The target was a protein containing an HMA (heavy-metal-associated) domain. Its binding site spanned a helix and the neighbouring loops and strands, and the binder was a helical miniprotein of 91 residues.

Target sequence: MKQIVTLENISCQNCVKHVTNHFQTLKGVSDVQIDLDTKVATVTTDHTYSAEDYQAALAKTIYKVVNVA

Starting binder: SSVDAAREILDNPEMLEEMADHMIHTSDKKIKKLEEEARREGEEVVYEELRVMKIVRKKLKKKMKKMSEKKLKEEMLKEARKVLKEMIKQQ

Predicted starting complex, target first:
Amino acid sequence: MKQIVTLENISCQNCVKHVTNHFQTLKGVSDVQIDLDTKVATVTTDHTYSAEDYQAALAKTIYKVVNVA
Amino acid sequence: SSVDAAREILDNPEMLEEMADHMIHTSDKKIKKLEEEARREGEEVVYEELRVMKIVRKKLKKKMKKMSEKKLKEEMLKEARKVLKEMIKQQ
Repeated sequence: MKQIVTLENISCQNCVKHVTNHFQTLKGVSDVQIDLDTKVATVTTDHTYSAEDYQAALAKTIYKVVNVA
Repeated sequence: SSVDAAREILDNPEMLEEMADHMIHTSDKKIKKLEEEARREGEEVVYEELRVMKIVRKKLKKKMKKMSEKKLKEEMLKEARKVLKEMIKQQ
């Protein structure tokens, strides 16, 4: 399944790499595609995660989860 | 504490790498705003990260216009480690 995660404070392609790595620590996540212009991550996963789960994967970073759809 | 947060950052190469990318690509105004938010929210480690970023950007402001991104990142990492060590030393 795919979840659409809207993010803030992503400013460069290396930030995309960092967020991708953080989200891939979540069990069941197989792919993360992030559009830097829209700041939208499309997460391919076999488990439904909440906004709080995604934010926890970004703990101690400046990245913020705005919404999960 | 501030010292504990500085130690956590210094001991975590991934956090330092992310900080360097943010120092290069995030404006002074945005860093200050995020620092104030982190302080209000009690995000101690994030607050210290942003404070260090602010200090390092100030010290390297002239070089930021003259160096390649790769070289600037190396300089920012070096300076960030120096600032963090000084924070820990001064307790």

The site included the target's helical N14, H18 and H22, loop residues N9, S11, C12 and K60 to Y63, and strand residues E8 and K64. All structures and binding effects below came from computation, not experiment. Each step applied swaps to the incumbent, the best binder so far.

## Step 1: Positions 22, 25 and 34

H22->S, H25->N and L34->M made predicted binding much weaker, and were dropped. Binder H22 had rested against target I62 and Y63, hydrogen-bonding to the latter, while binder H25 met target C12 and binder L34 met target N9 and I62. The variant could not be placed reliably. Serine may have been too short to reach the tyrosine.

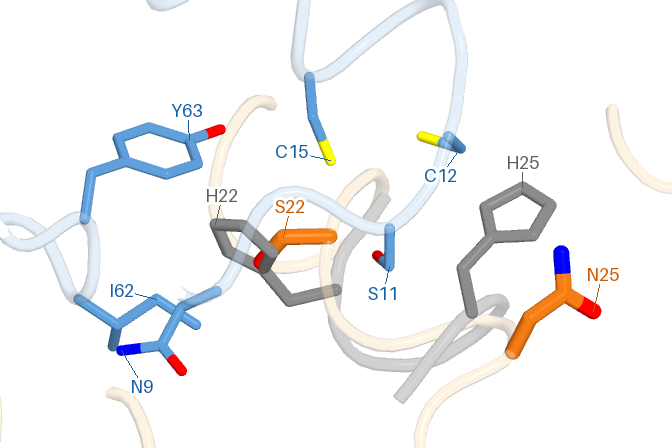
H22->S and H25->N, overlaid on the incumbent's pose near target C12, I62 and Y63, with old side chains gray, new ones orange and target residues blue. In every panel, a dashed line is a polar contact in that particular model; the description keeps to bonds found in a majority of the models.

## Step 2: Positions 22, 46 and 49

With H22->R, V46->I and E49->Y, the binder was far less likely to bind, by the model, and the incumbent stayed. No dependable complex emerged. Arginine may have been too long for the spot beside target I62 and Y63, though the other swaps also added bulk near target K60.

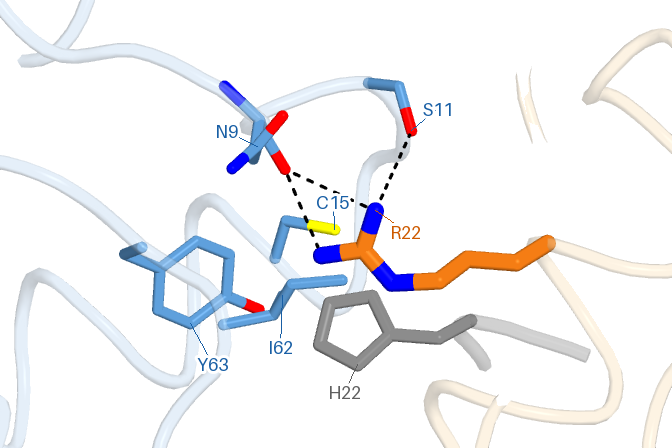
H22->R near target I62 and Y63.

## Step 3: Positions 18, 22 and 73

E18->D, H22->S and K73->R badly underperformed in silico and were discarded. Binder E18 had lain against target H18 and H22, hydrogen-bonding to the latter, whereas binder K73 only grazed target N14. Shortening both hydrogen-bonding side chains plausibly explained why the binding mode became uncertain.

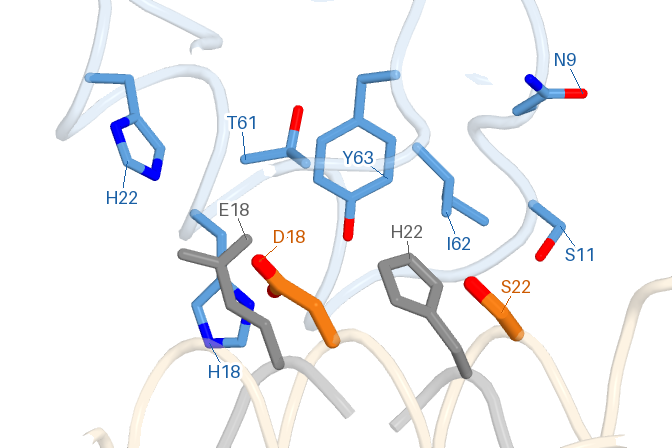
E18->D and H22->S near target H18, H22, I62 and Y63.

## Step 4: Positions 17, 26 and 45

The predicted effect of E17->S, T26->K and V45->S was strongly negative, so none was kept. Binder E17 had contacted target H18, binder V45 had met target K60, and binder T26 had brushed target S11. The serines offered less surface and the lysine added length and charge, but without a trustworthy structure the cause remained open.

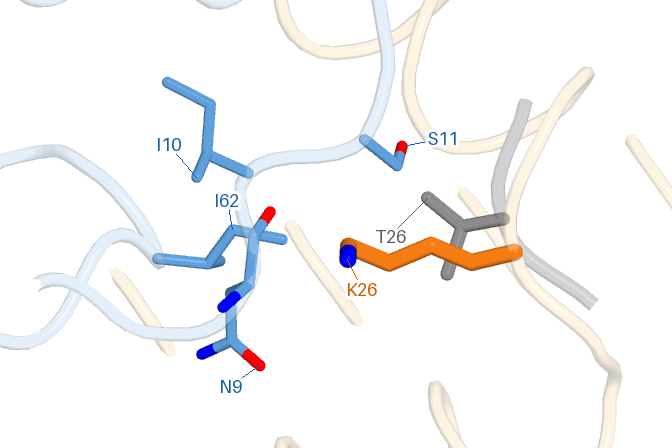
T26->K near target N9, I10 and S11.

## Step 5: Positions 21, 41 and 45

D21->N, E41->D and V45->Y were predicted to be very harmful and were rejected. Binder D21 had hydrogen-bonded to target N14 and H18, and binder E41 had formed a salt bridge with target K64. Neutralizing one acid and shortening the other may have undermined both anchors, although the new contacts could not be resolved.

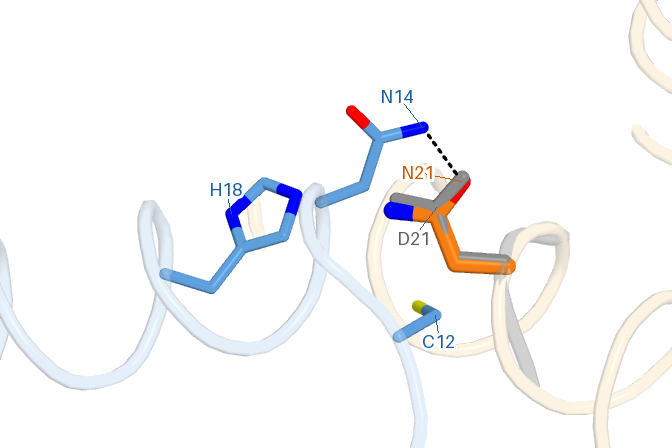
D21->N near target C12, N14 and H18.

## Step 6: Positions 8, 18 and 21

After E8->L, E18->A and D21->L, predicted binding was far weaker, and the incumbent stood. These binder acids had supplied a salt bridge to target K60 and hydrogen bonds to target N14, H18 and H22. Nonpolar side chains could make none of these, a likely reason that no convincing complex formed.

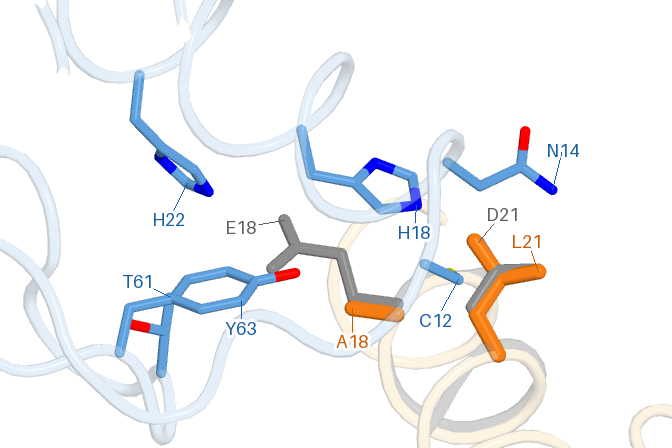
E18->A and D21->L, overlaid on the incumbent's pose near target N14, H18 and H22.

## Step 7: Positions 18, 21 and 25

E18->N, D21->L and H25->I left the binder much less likely to bind, by the model, and were abandoned. Its placement was again unreliable. Both acids facing the target's helix were gone, as was the histidine against target C12, suggesting that this polar surface was poorly served by shorter or greasier partners.

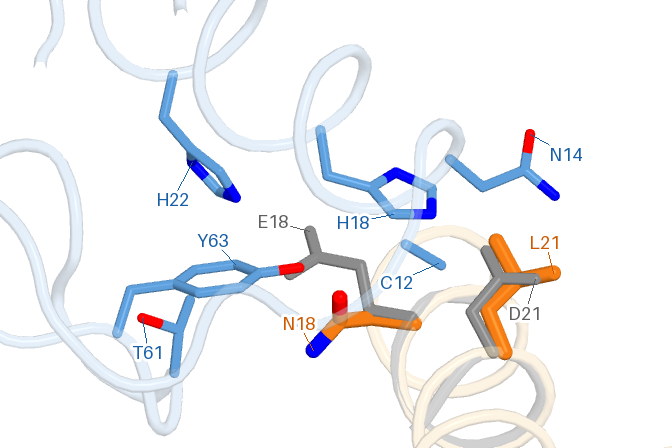
E18->N and D21->L, overlaid on the incumbent's pose near target N14, H18 and H22.

## Step 8: Positions 17, 18 and 26

E17->D, E18->K and T26->N had a large negative predicted effect and were not retained. No clear binding mode remained. Lysine put a positive hydrogen-bond donor where glutamate had engaged target H18 and H22, a plausible mismatch, while aspartate shortened the neighbouring contact with target H18.

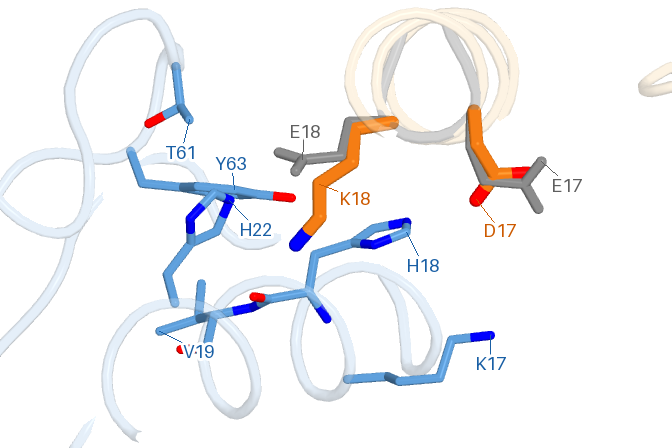
E18->K and E17->D, overlaid on the incumbent's pose near target K17, H18 and H22.

## Step 9: Positions 15, 26 and 50

M15->Y, T26->N and L50->Y underperformed in silico, and the incumbent remained. Binder Y15 met target K60 more fully than methionine had, binder M19 gained contact with target I62, and binder N26 still skimmed target S11. However, binder Y50 largely lost leucine's contact with target I62. Binder H22 also parted from target Y63, and binder K30 lost its hydrogen bond to target N9. The larger rings may have shifted the binder.

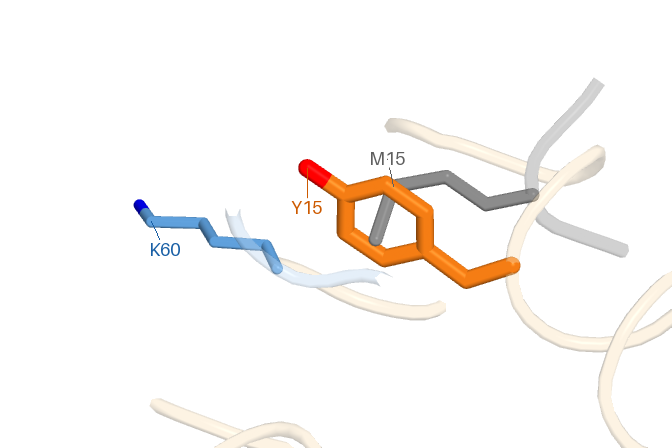
M15->Y beside target K60.

## Step 10: Positions 26, 34 and 69

T26->Y, L34->H and E69->L were predicted to be severely harmful and were set aside. The complex was too uncertain to inspect. Tyrosine may have crowded the loop around target S11, or histidine may have been too polar to replace leucine against target I62. Binder E69 had made no consistent contact.

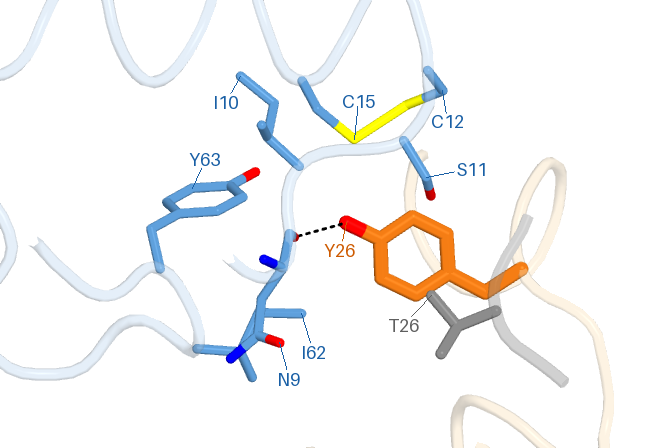
T26->Y near target N9, S11, C12 and I62.

## Step 11: Positions 8 and 73

E8->H and K73->R gave weaker predicted binding and were dropped. Binder H8 still touched target K60 but lacked glutamate's salt bridge, while binder R73 grazed target N14 as lysine had. The lost charge pair was the likelier cause.

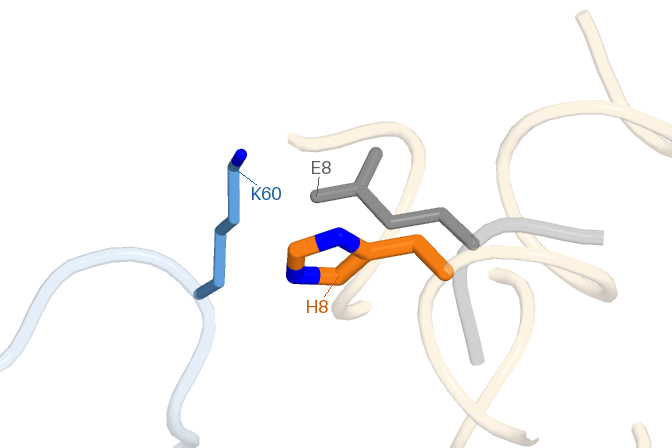
E8->H beside target K60.

## Step 12: Positions 22, 37 and 54

H22->N, E37->R and K54->R outperformed the incumbent in silico and were carried forward. Binder N22 preserved the contacts with target I62 and Y63, including the hydrogen bond, and binder E18 now touched and hydrogen-bonded to target Y63 too. Unlike the glutamate it replaced, binder R37 reached the target, forming a salt bridge with its E8 and lying against its K64 despite their like charges. Binder R54 made no lasting contact. Either new polar interaction could have explained the gain.

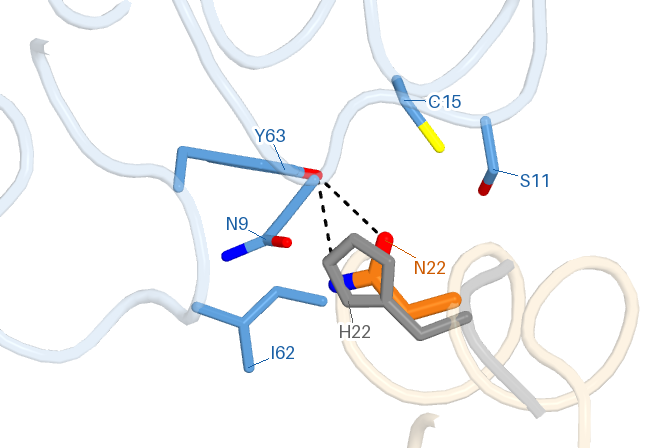
H22->N near target N9, S11, I62 and Y63.

## Step 13: Positions 49 and 53

With E49->Q and M53->F, predicted binding was stronger, and this variant became the incumbent. Binder Q49 only brushed target K60, and neither residue at position 53 engaged the target consistently. Elsewhere, binder M19 gained contact with target I62, and binder E18 with target H22. Binder L34 lost touch with target N9 and binder V45 with target K60, and a salt bridge from binder E43 to target K64 disappeared. These contacts did not clearly explain the gain.

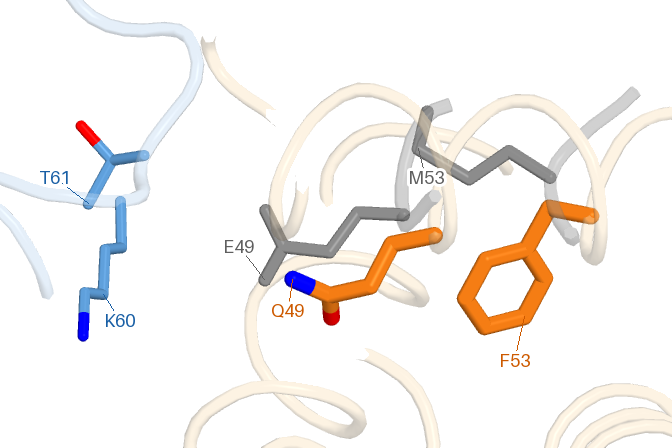
E49->Q and M53->F, shown with target K60 and T61.

## Step 14: Positions 18 and 46

The predicted effect of E18->R and V46->I was sharply negative, and both were rejected. Binder E18 had been hydrogen-bonding to target H22 and Y63, and binder V46 had sat against target K60 and T61. The variant had no reliable placement. Charge reversal was the more drastic change, but V46->I had also featured in step 2 and could not be cleared.

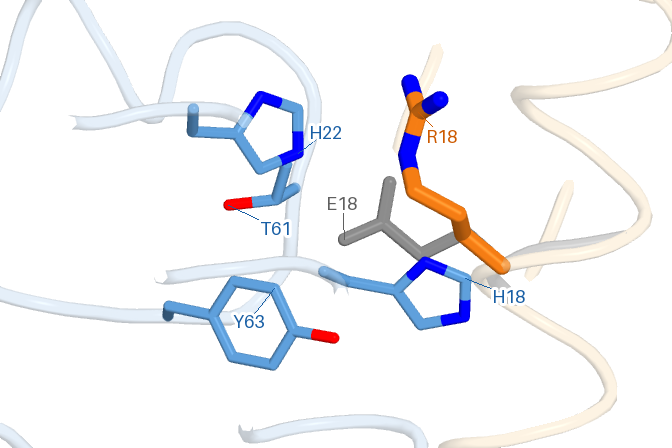
E18->R, overlaid on the incumbent's pose near target H18, H22 and Y63.

## Step 15: Positions 32, 45 and 77

K32->E, V45->Y and L77->M made the binder less likely to bind, by the model, and were not adopted. Binder Y45 reached target K60, binder Q49 hydrogen-bonded to that lysine's backbone, and binder E43 regained its salt bridge with target K64. Positions 32 and 77 stayed clear of the target. The added contacts left the decline unexplained.

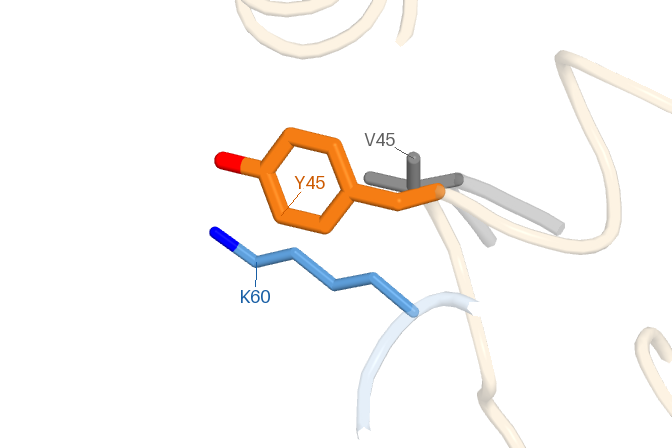
V45->Y beside target K60.

## Step 16: Positions 15, 18 and 49

M15->D, E18->L and Q49->W were predicted to be highly harmful, and the incumbent held. No credible complex resulted. Leucine could not reproduce binder E18's hydrogen bonds to target H22 and Y63, and the other swaps altered charge and bulk at the edge of target K60.

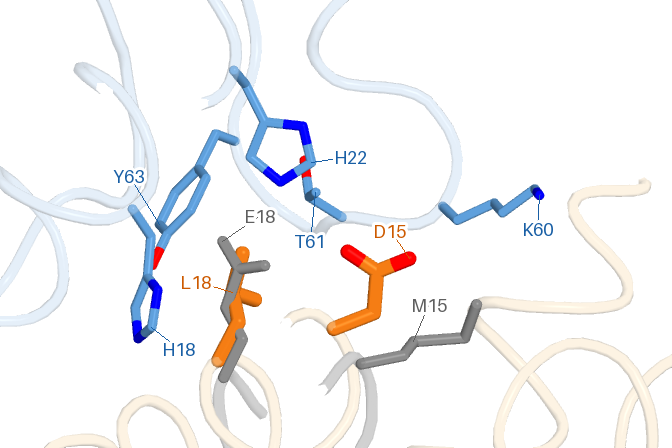
E18->L and M15->D, overlaid on the incumbent's pose near target H18, H22, K60 and Y63.

## What the predictions favored

The best design came from step 13 and carried H22->N, E37->R, E49->Q, M53->F and K54->R. Its predicted binding was much stronger than the starting binder's, and its interface was modelled with confidence.

Final binder: SSVDAAREILDNPEMLEEMADNMIHTSDKKIKKLEERARREGEEVVYEQLRVFRIVRKKLKKKMKKMSEKKLKEEMLKEARKVLKEMIKQQ

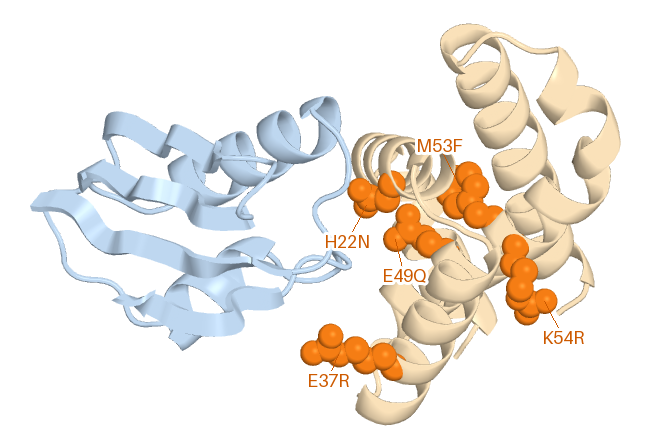
The final complex, with the target pale blue, the binder pale orange and side chains differing from the start as orange spheres.

Because swaps always came in groups, individual preferences were inferred. The predictions favored acids facing the target's polar helix: binder E18 for target H18, H22 and nearby Y63, and binder D21 for target N14 and H18. Every variant that replaced either fared far worse. At binder position 22, they favored a mid-sized hydrogen-bonding residue, asparagine or histidine, against target I62 and Y63.

Around this centre, the favored design paired binder E8 with target K60, binder E41 with target K64, and binder R37 with target E8. Binder M19 and L50 gave target I62 nonpolar partners, and the small V46 fitted against target K60 and T61. Binder H25 lay against target S11 and C12, and binder K30 hydrogen-bonded to target N9.

The predictions argued against shortening, neutralizing or reversing the interface acids, and against serine or arginine at binder position 22. Tyrosine at binder positions 15, 26, 45, 49 or 50 appeared only in poorer variants, even where it added contact with target K60.